# Fitting a minibinder to a CAP domain

How can a small protein satisfy exposed backbone, nonpolar rings and charged side chains all at once? This site on a CAP domain-containing protein from Paracoccaceae poses that problem: a strand edge lies beside a proline-bearing helix, with lysines and arginines around the rim.

Target sequence: MHRLLIALFFMTALPGAATAAQCAIPSGGEAELQAVLQAVNANRKARGRGPLTRDATIDAAARGHACDMAAKSHLTHDGNGGPKRRIKKAGCKARLTGEAIAMGQRNAPEVVKAWMDSPPHKAILLLSKAKRVGLAVARDDTSGRLYWVFDVANGC

Starting binder, 65 residues: QKKSKFIYPPGEEKLYEELDKLVEAGDEDAVIKLLLKLEAKNKGPIYLRAYDPGERPSPSITLEQ

Modelled complex:
Amino acid sequence: MHRLLIALFFMTALPGAATAAQCAIPSGGEAELQAVLQAVNANRKARGRGPLTRDATIDAAARGHACDMAAKSHLTHDGNGGPKRRIKKAGCKARLTGEAIAMGQRNAPEVVKAWMDSPPHKAILLLSKAKRVGLAVARDDTSGRLYWVFDVANGC
Amino acid sequence: QKKSKFIYPPGEEKLYEELDKLVEAGDEDAVIKLLLKLEAKNKGPIYLRAYDPGERPSPSITLEQ
């Protein structure tokens, strides 16, 4: 009688980048962030401005802040010394940084429209000197609301 | 039915309208200067109604001299 022992290797999906700031990425969240970037870059191109490219360092800073806002149910720029300090601590030293945040928009079209309809947020999205971007979205599990972070820098 | 609308702080409508013109014109130095001025003023909310649950405080910008 022949018995074959099969060692089942269970591949556990690491909650990797999703848990760096103590929260998981919402279902479909990465696709929504790519859609945010594509929409912003389309608006930049329409005005003769260069595209933003994602930076993993700025993404990490944005992710940490989105998760912090969602955990505290608090929409603010001030956490962890502000956006410039968060970006610097993540490893990106830039002379120009900018941040746009939002709470309650359900998807990329809604958040991009809301920012573009607001002159000061629109200004951040369209900064010609900005080259790099970090993006994040986090869900507040107590309310179901999404918190969005859009961080830009002129370097990294 | 419902429209997202940026509602300026009372008495500052011209400032934000000027910002939008500078942004569209691509006058980047003027945009950054005005954003830094707004950052210095904006410890309180800019009233912004996107949808029933959503809000957005003023953005943040930093330029190191």

The binder lays its second strand along the target's strand and sets two helices against the target's P119 to K129 stretch. All structures and binding effects here are computed, not measured, and may be mistaken. Each mutant carries swaps in the binder and is compared with the reference, the best design so far.

## The second strand and its surroundings

What does G26->Y + P59->S + T62->E do?

Result: The predicted effect is negative, so the reference stays. In the binder's second strand, S59 gains backbone hydrogen bonds but gives up proline's contact with target P120 and I124. E62 keeps its pairing with target T97, and loop residue Y26 reaches target R49 and S128. These contacts single out no cause.

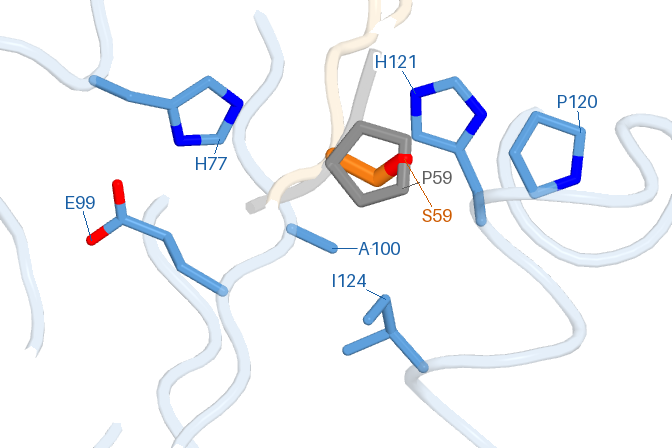
P59->S near target H77, P120, H121 and I124, with the old side chain gray, the new one orange and target residues blue. Here and below, any dashes link polar atoms that lie close in one sampled model; the text follows the consensus of the predictions, so the two can differ.

How does P59->A fare alone?

Result: It is predicted to be tolerated, and the reference stands. Alanine loses contact with target P120 and I124, while its backbone hydrogen-bonds to target H121, possibly an even trade.

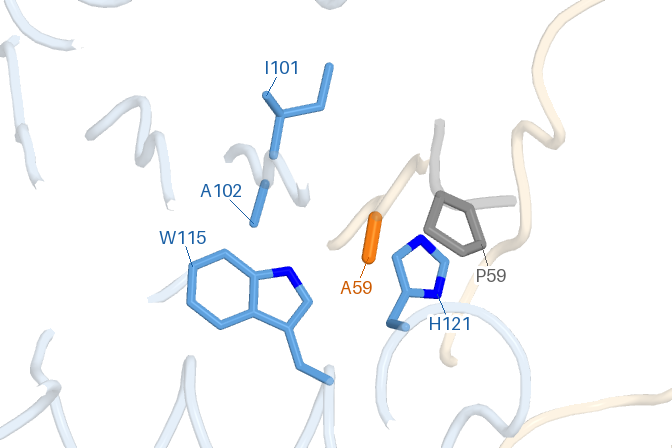
P59->A near target W115 and H121, with the old binder overlaid on the new pose.

What about R56->F + E64->W + Q65->Y?

Result: By the model, this mutant is about as likely to bind, and it is not kept. F56 leaves target A102 and A114. In the binder's tail, W64 loses the salt bridge to target K84 and backbone bonds to target R95, while Y65 gains a backbone bond to that lysine. The lost contacts seem dispensable or compensated.

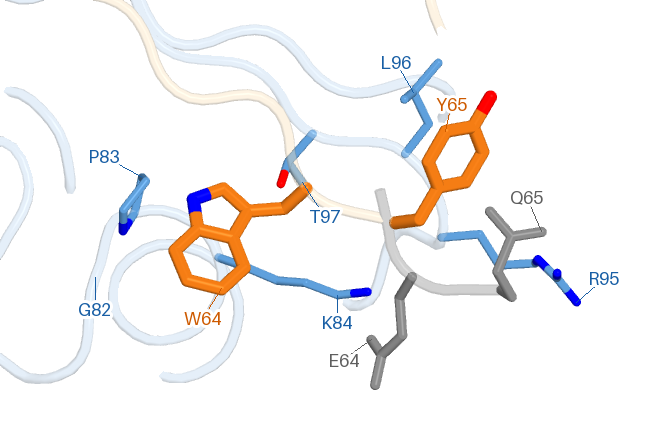
E64->W + Q65->Y near target K84 and R95, with the old binder overlaid on the new pose.

What follows from E28->F + P53->N + R56->L?

Result: The predicted effect is neutral, leaving the reference unchanged. On the binder's second helix, F28 trades hydrogen bonds to target S128 and K129 for contact with target L96. Loop residue N53 only grazes the target, while L56 adds target W115 and H121. New nonpolar contact may offset the polar losses.

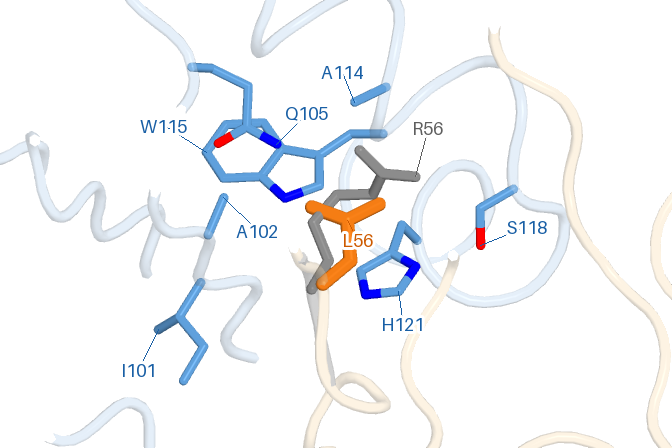
R56->L beside target A102, A114, W115 and H121.

## The first helix and the middle of the strand

How does E24->W + E55->F + S60->H compare?

Result: It is far less likely to bind, by the model, and is dropped. On the binder's first helix, W24 cannot form glutamate's salt bridges to target R47 and K122. F55 and H60 lose backbone pairing with target M103 and E99, respectively. Either kind of loss could contribute.

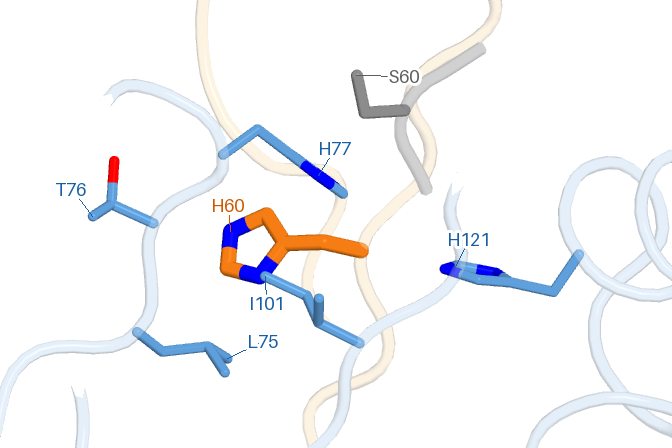
S60->H near target L75 and H77, with the old binder overlaid on the new pose.

What happens with V23->I + R56->N + P59->F?

Result: These swaps are predicted to be tolerated, but are not carried forward. In the first helix, I23 preserves valine's contacts and adds target P119, as suits a similar branched side chain. N56 has little contact, and F59 retains only target H121.

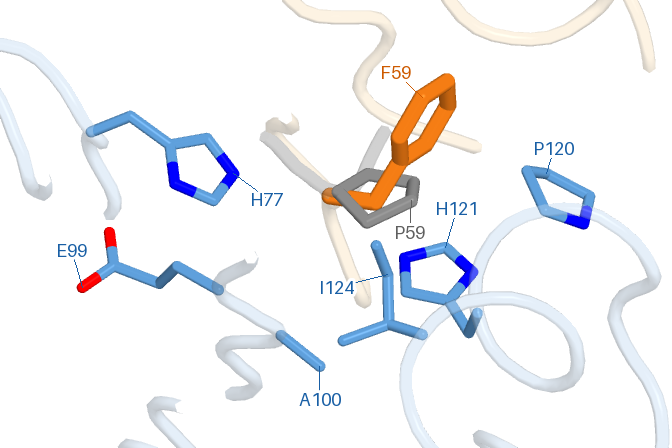
P59->F beside target H77, P120, H121 and I124.

And P57->V + P59->A + E64->D?

Result: The combination is predicted to be advantageous and becomes the reference. Binder position 57 shifts from target L75 and I101 to A102, W115 and H121, whose methyl group and rings suit a compact nonpolar side chain. A59 makes backbone hydrogen bonds to target H77 and H121, and D64 retains the salt bridge to target K84. Replacing prolines frees backbone NH groups and may let the strand settle. P59->A was neutral alone, so the gain appears to need at least one of its companions.

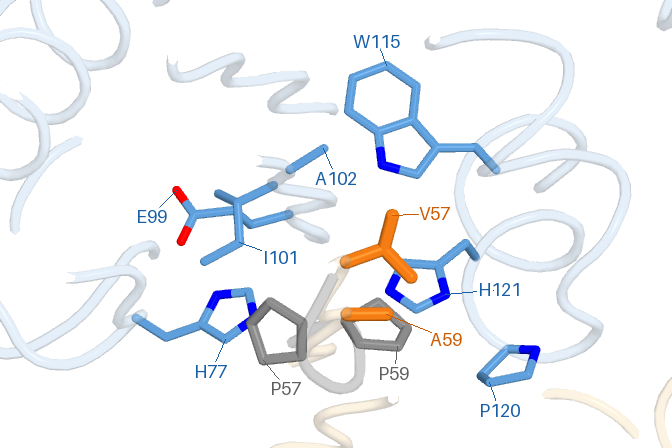
P57->V + P59->A among target H77, A102, W115 and H121.

What does T62->D do?

Result: The predicted effect is neutral, and threonine stays. Aspartate keeps the backbone pairing with target T97 and adds a salt bridge to target K84. The cost of taking both charges out of water may cancel their attraction.

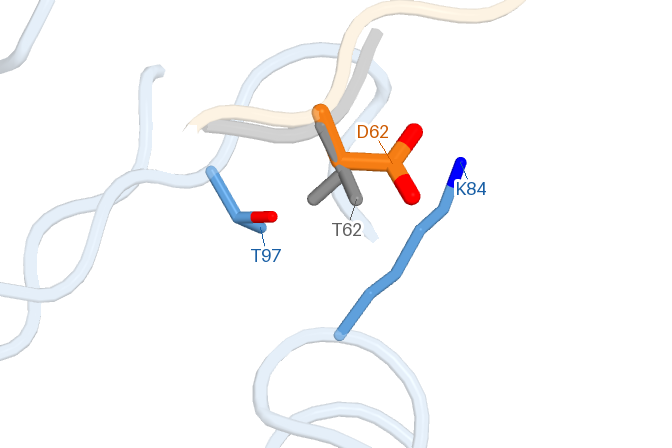
T62->D beside target K84 and T97.

## Around the target's prolines and histidines

How does L19->V + I46->V + V57->R fare?

Result: This set is predicted to be strongly damaging and is discarded. The shorter V19 loses target P119 and P120, and V46, in the binder's first strand, also loses target P120. R57 reaches target A114 and S118 but leaves W115. A long, charged side chain may fit poorly where valine sat, though no swap is isolated.

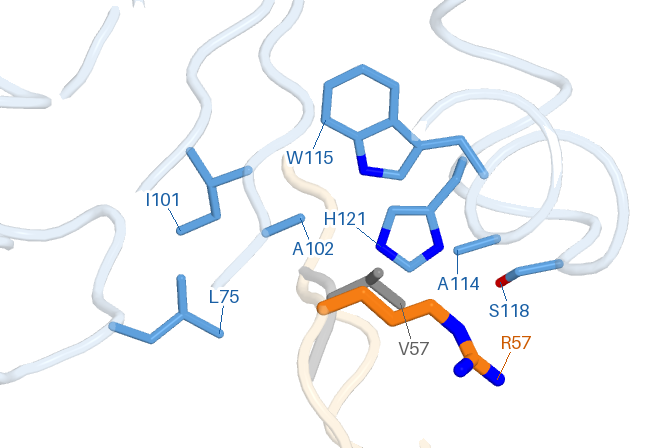
V57->R among target A102, A114, W115, S118 and H121.

What comes of Y8->R?

Result: Binding is about as likely as before, by the model, and the reference holds. This binder loop position lets go of target P119, while binder Y16 picks up that proline, perhaps covering the loss.

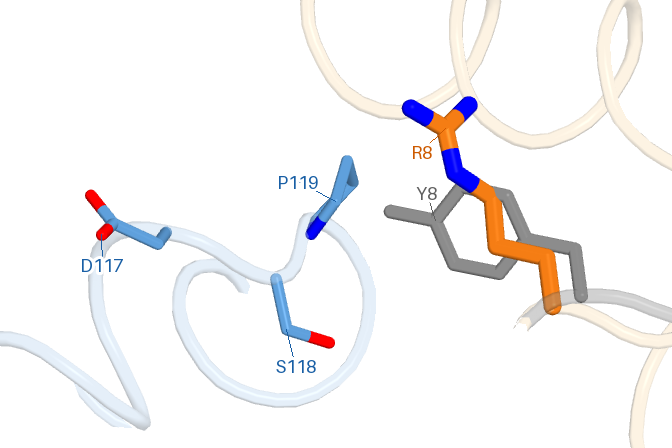
Y8->R near target D117, S118 and P119.

What about Y16->R + Y47->L + S60->P?

Result: The predicted effect is strongly negative, so none is kept. On the first helix, R16 only brushes target P120, where tyrosine rested. On the first strand, L47 loses target T76 and H77. P60 loses the backbone bond to target E99, consistent with proline having no NH to donate. The loss of the tyrosines may also matter.

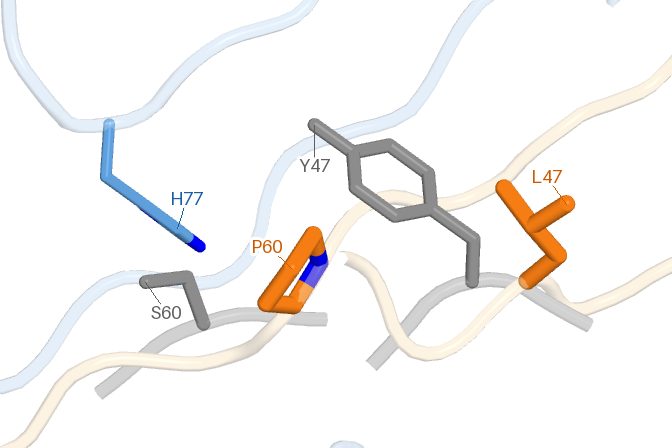
Y47->L + S60->P near target H77, with the old binder overlaid on the new pose.

How does D20->I + V23->R + R56->L compare?

Result: By the model, this mutant is much less likely to bind, and it is set aside. I20 loses the salt bridge to target K122. R23 keeps only target A123, and neighbouring binder E24 loses target R47 and R49. L56 preserves backbone pairing with target M103 and appeared in a tolerated mutant earlier. Suspicion therefore falls on the helix swaps, which remove an acid and add a positive charge beside a basic surface.

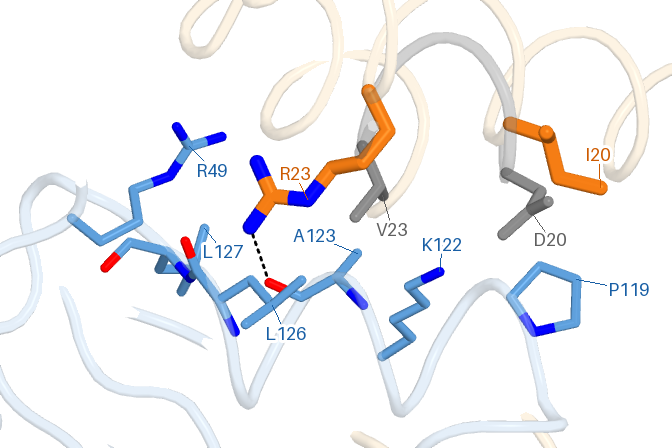
D20->I + V23->R near target R49, P119, K122 and A123.

What happens with L19->F + A25->L + V57->A?

Result: The swaps are predicted to be damaging, and the reference remains. A57 touches target H121 but no longer reaches A102 or W115. F19 gains target A123 as binder L35 loses it, and binder V23 loses target L126. L25 stays at the fringe. Too little bulk at 57 or crowding at 19 could be responsible.

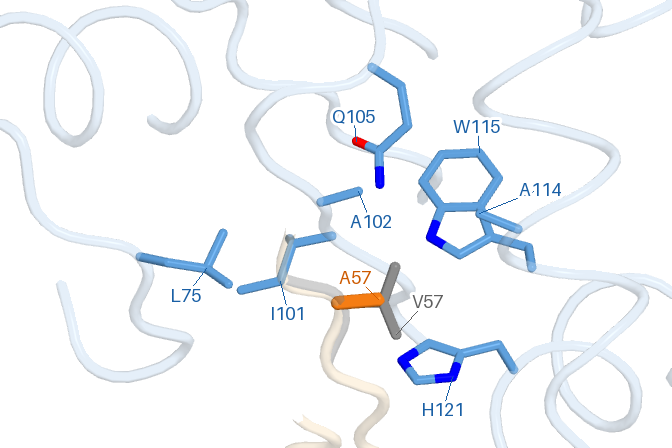
V57->A beside target A102, W115 and H121.

What does S60->Q do?

Result: The predicted effect is positive, and this mutant becomes the reference. Glutamine keeps the backbone bond to target E99 and contact with target H77, and extends to target P83. Elsewhere, binder E55 gains a hydrogen bond to target Q105, while binder E24 and Y47 lose hydrogen bonds. The benefit plausibly comes from added reach with the pairing intact, which neither the histidine nor the proline mutant preserved.

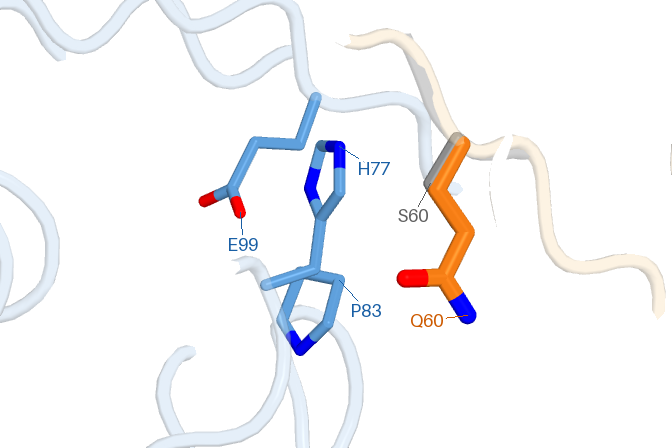
S60->Q beside target H77, P83 and E99.

And L19->I + V23->M + E24->Y?

Result: Binding becomes far less likely, by the model, so the swaps are dropped. I19 loses steady contact, and M23 shifts from target R49, K122 and L126 toward the prolines. Y24 gives up the salt bridges to target R47 and K122, and binder D20 loses its own. The first helix seems to lose its fit against the basic rim.

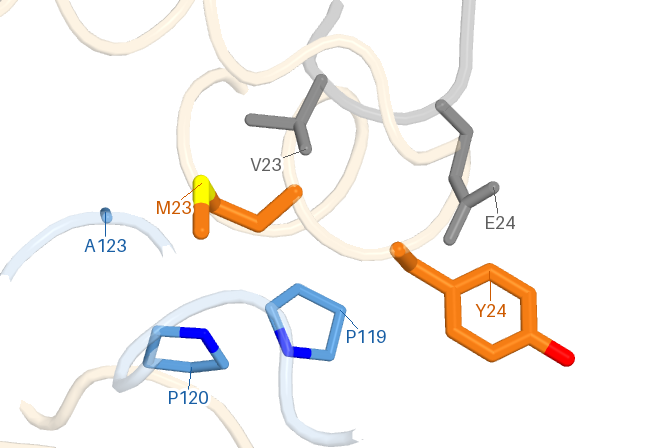
V23->M + E24->Y near target P119, P120 and A123, with the old binder overlaid on the new pose.

How does L19->S fare alone?

Result: It is predicted to be tolerated, though leucine is retained. Serine hardly reaches target P119 and P120, but binder L38 now meets the latter. Lost contact at position 19 is thus unlikely, by itself, to explain the mutants containing V19 or I19.

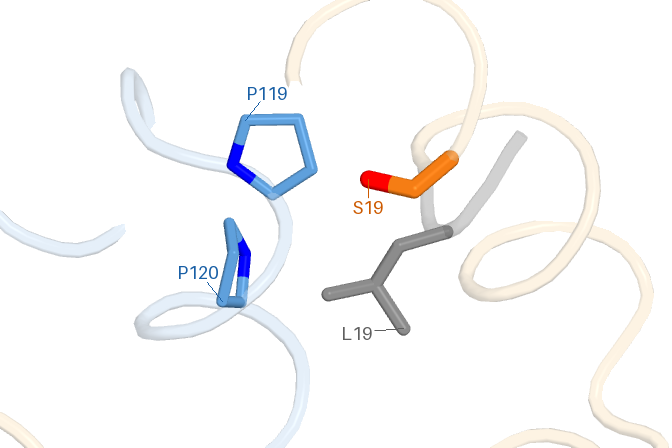
L19->S beside target P119 and P120.

## The strand beside target K84 and L96

What follows from L63->V?

Result: The predicted effect is neutral, and the reference is unchanged. The shorter valine only skims target L96, and binder I61 loses target I124. Close contact at 63 appears optional.

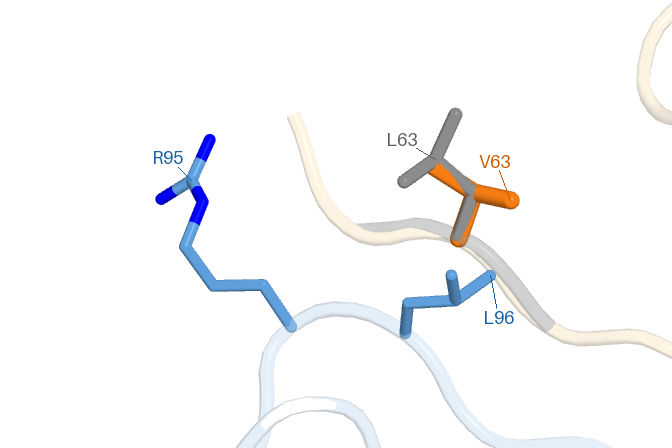
L63->V near target R95 and L96.

What about T62->N?

Result: Asparagine is predicted to be tolerated and is not adopted. Like threonine and aspartate, it lies against target K84 and pairs with target T97 through the backbone, a bond that needs no particular side chain.

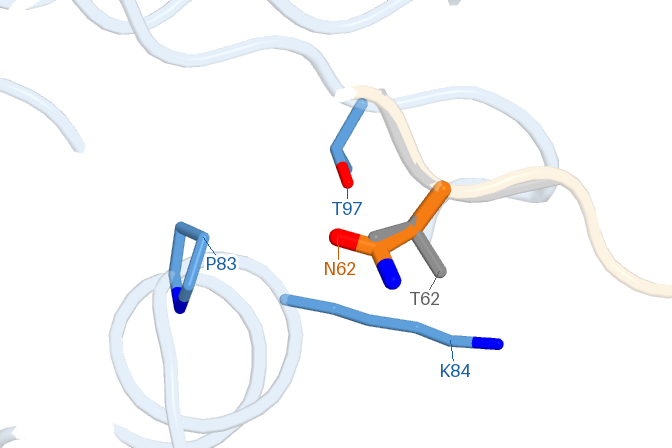
T62->N near target P83, K84 and T97.

## The whole interface

The best design carries P57->V + P59->A + S60->Q + E64->D. By the model, it is far more likely to bind than the start, and its interface is predicted with confidence.

Final sequence: QKKSKFIYPPGEEKLYEELDKLVEAGDEDAVIKLLLKLEAKNKGPIYLRAYDPGERVSAQITLDQ

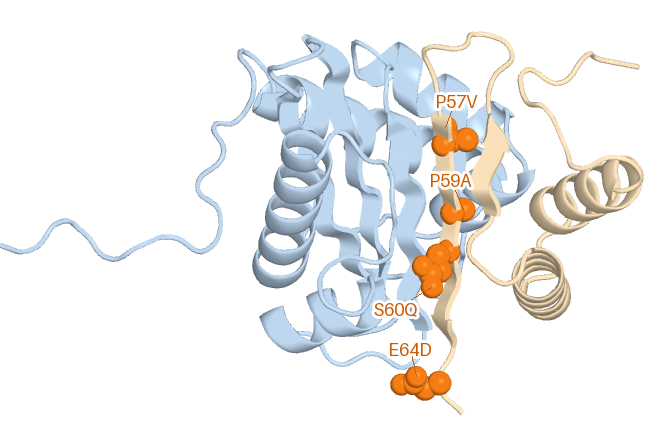
The final complex, with the target pale blue, the binder pale orange and side chains that differ from the start as orange spheres.

The predictions favor a binder strand whose backbone pairs with target M103, I101, E99 and T97 through positions 56, 58, 60 and 62. Along it, they favor a compact nonpolar valine at 57 against target A102 and W115, accompanied by alanine at 59, and a glutamine at 60 that reaches target P83. Of the retained swaps, only the glutamine shows a predicted gain on its own.

On the binder's first helix, they favor acids at 20 and 24 facing target K122 and R47, with valine or isoleucine at 23. Binder positions 8, 19, 62 and 63 each accept a single swap with little predicted change, and 56 varies among tolerated mutants.

The predictions argue against proline or histidine at 60, arginine or alanine at 57, long side chains at 23, and nonpolar or aromatic replacements for the helix acids. Each of these warnings comes from combined swaps, so the blame on any one residue remains an inference.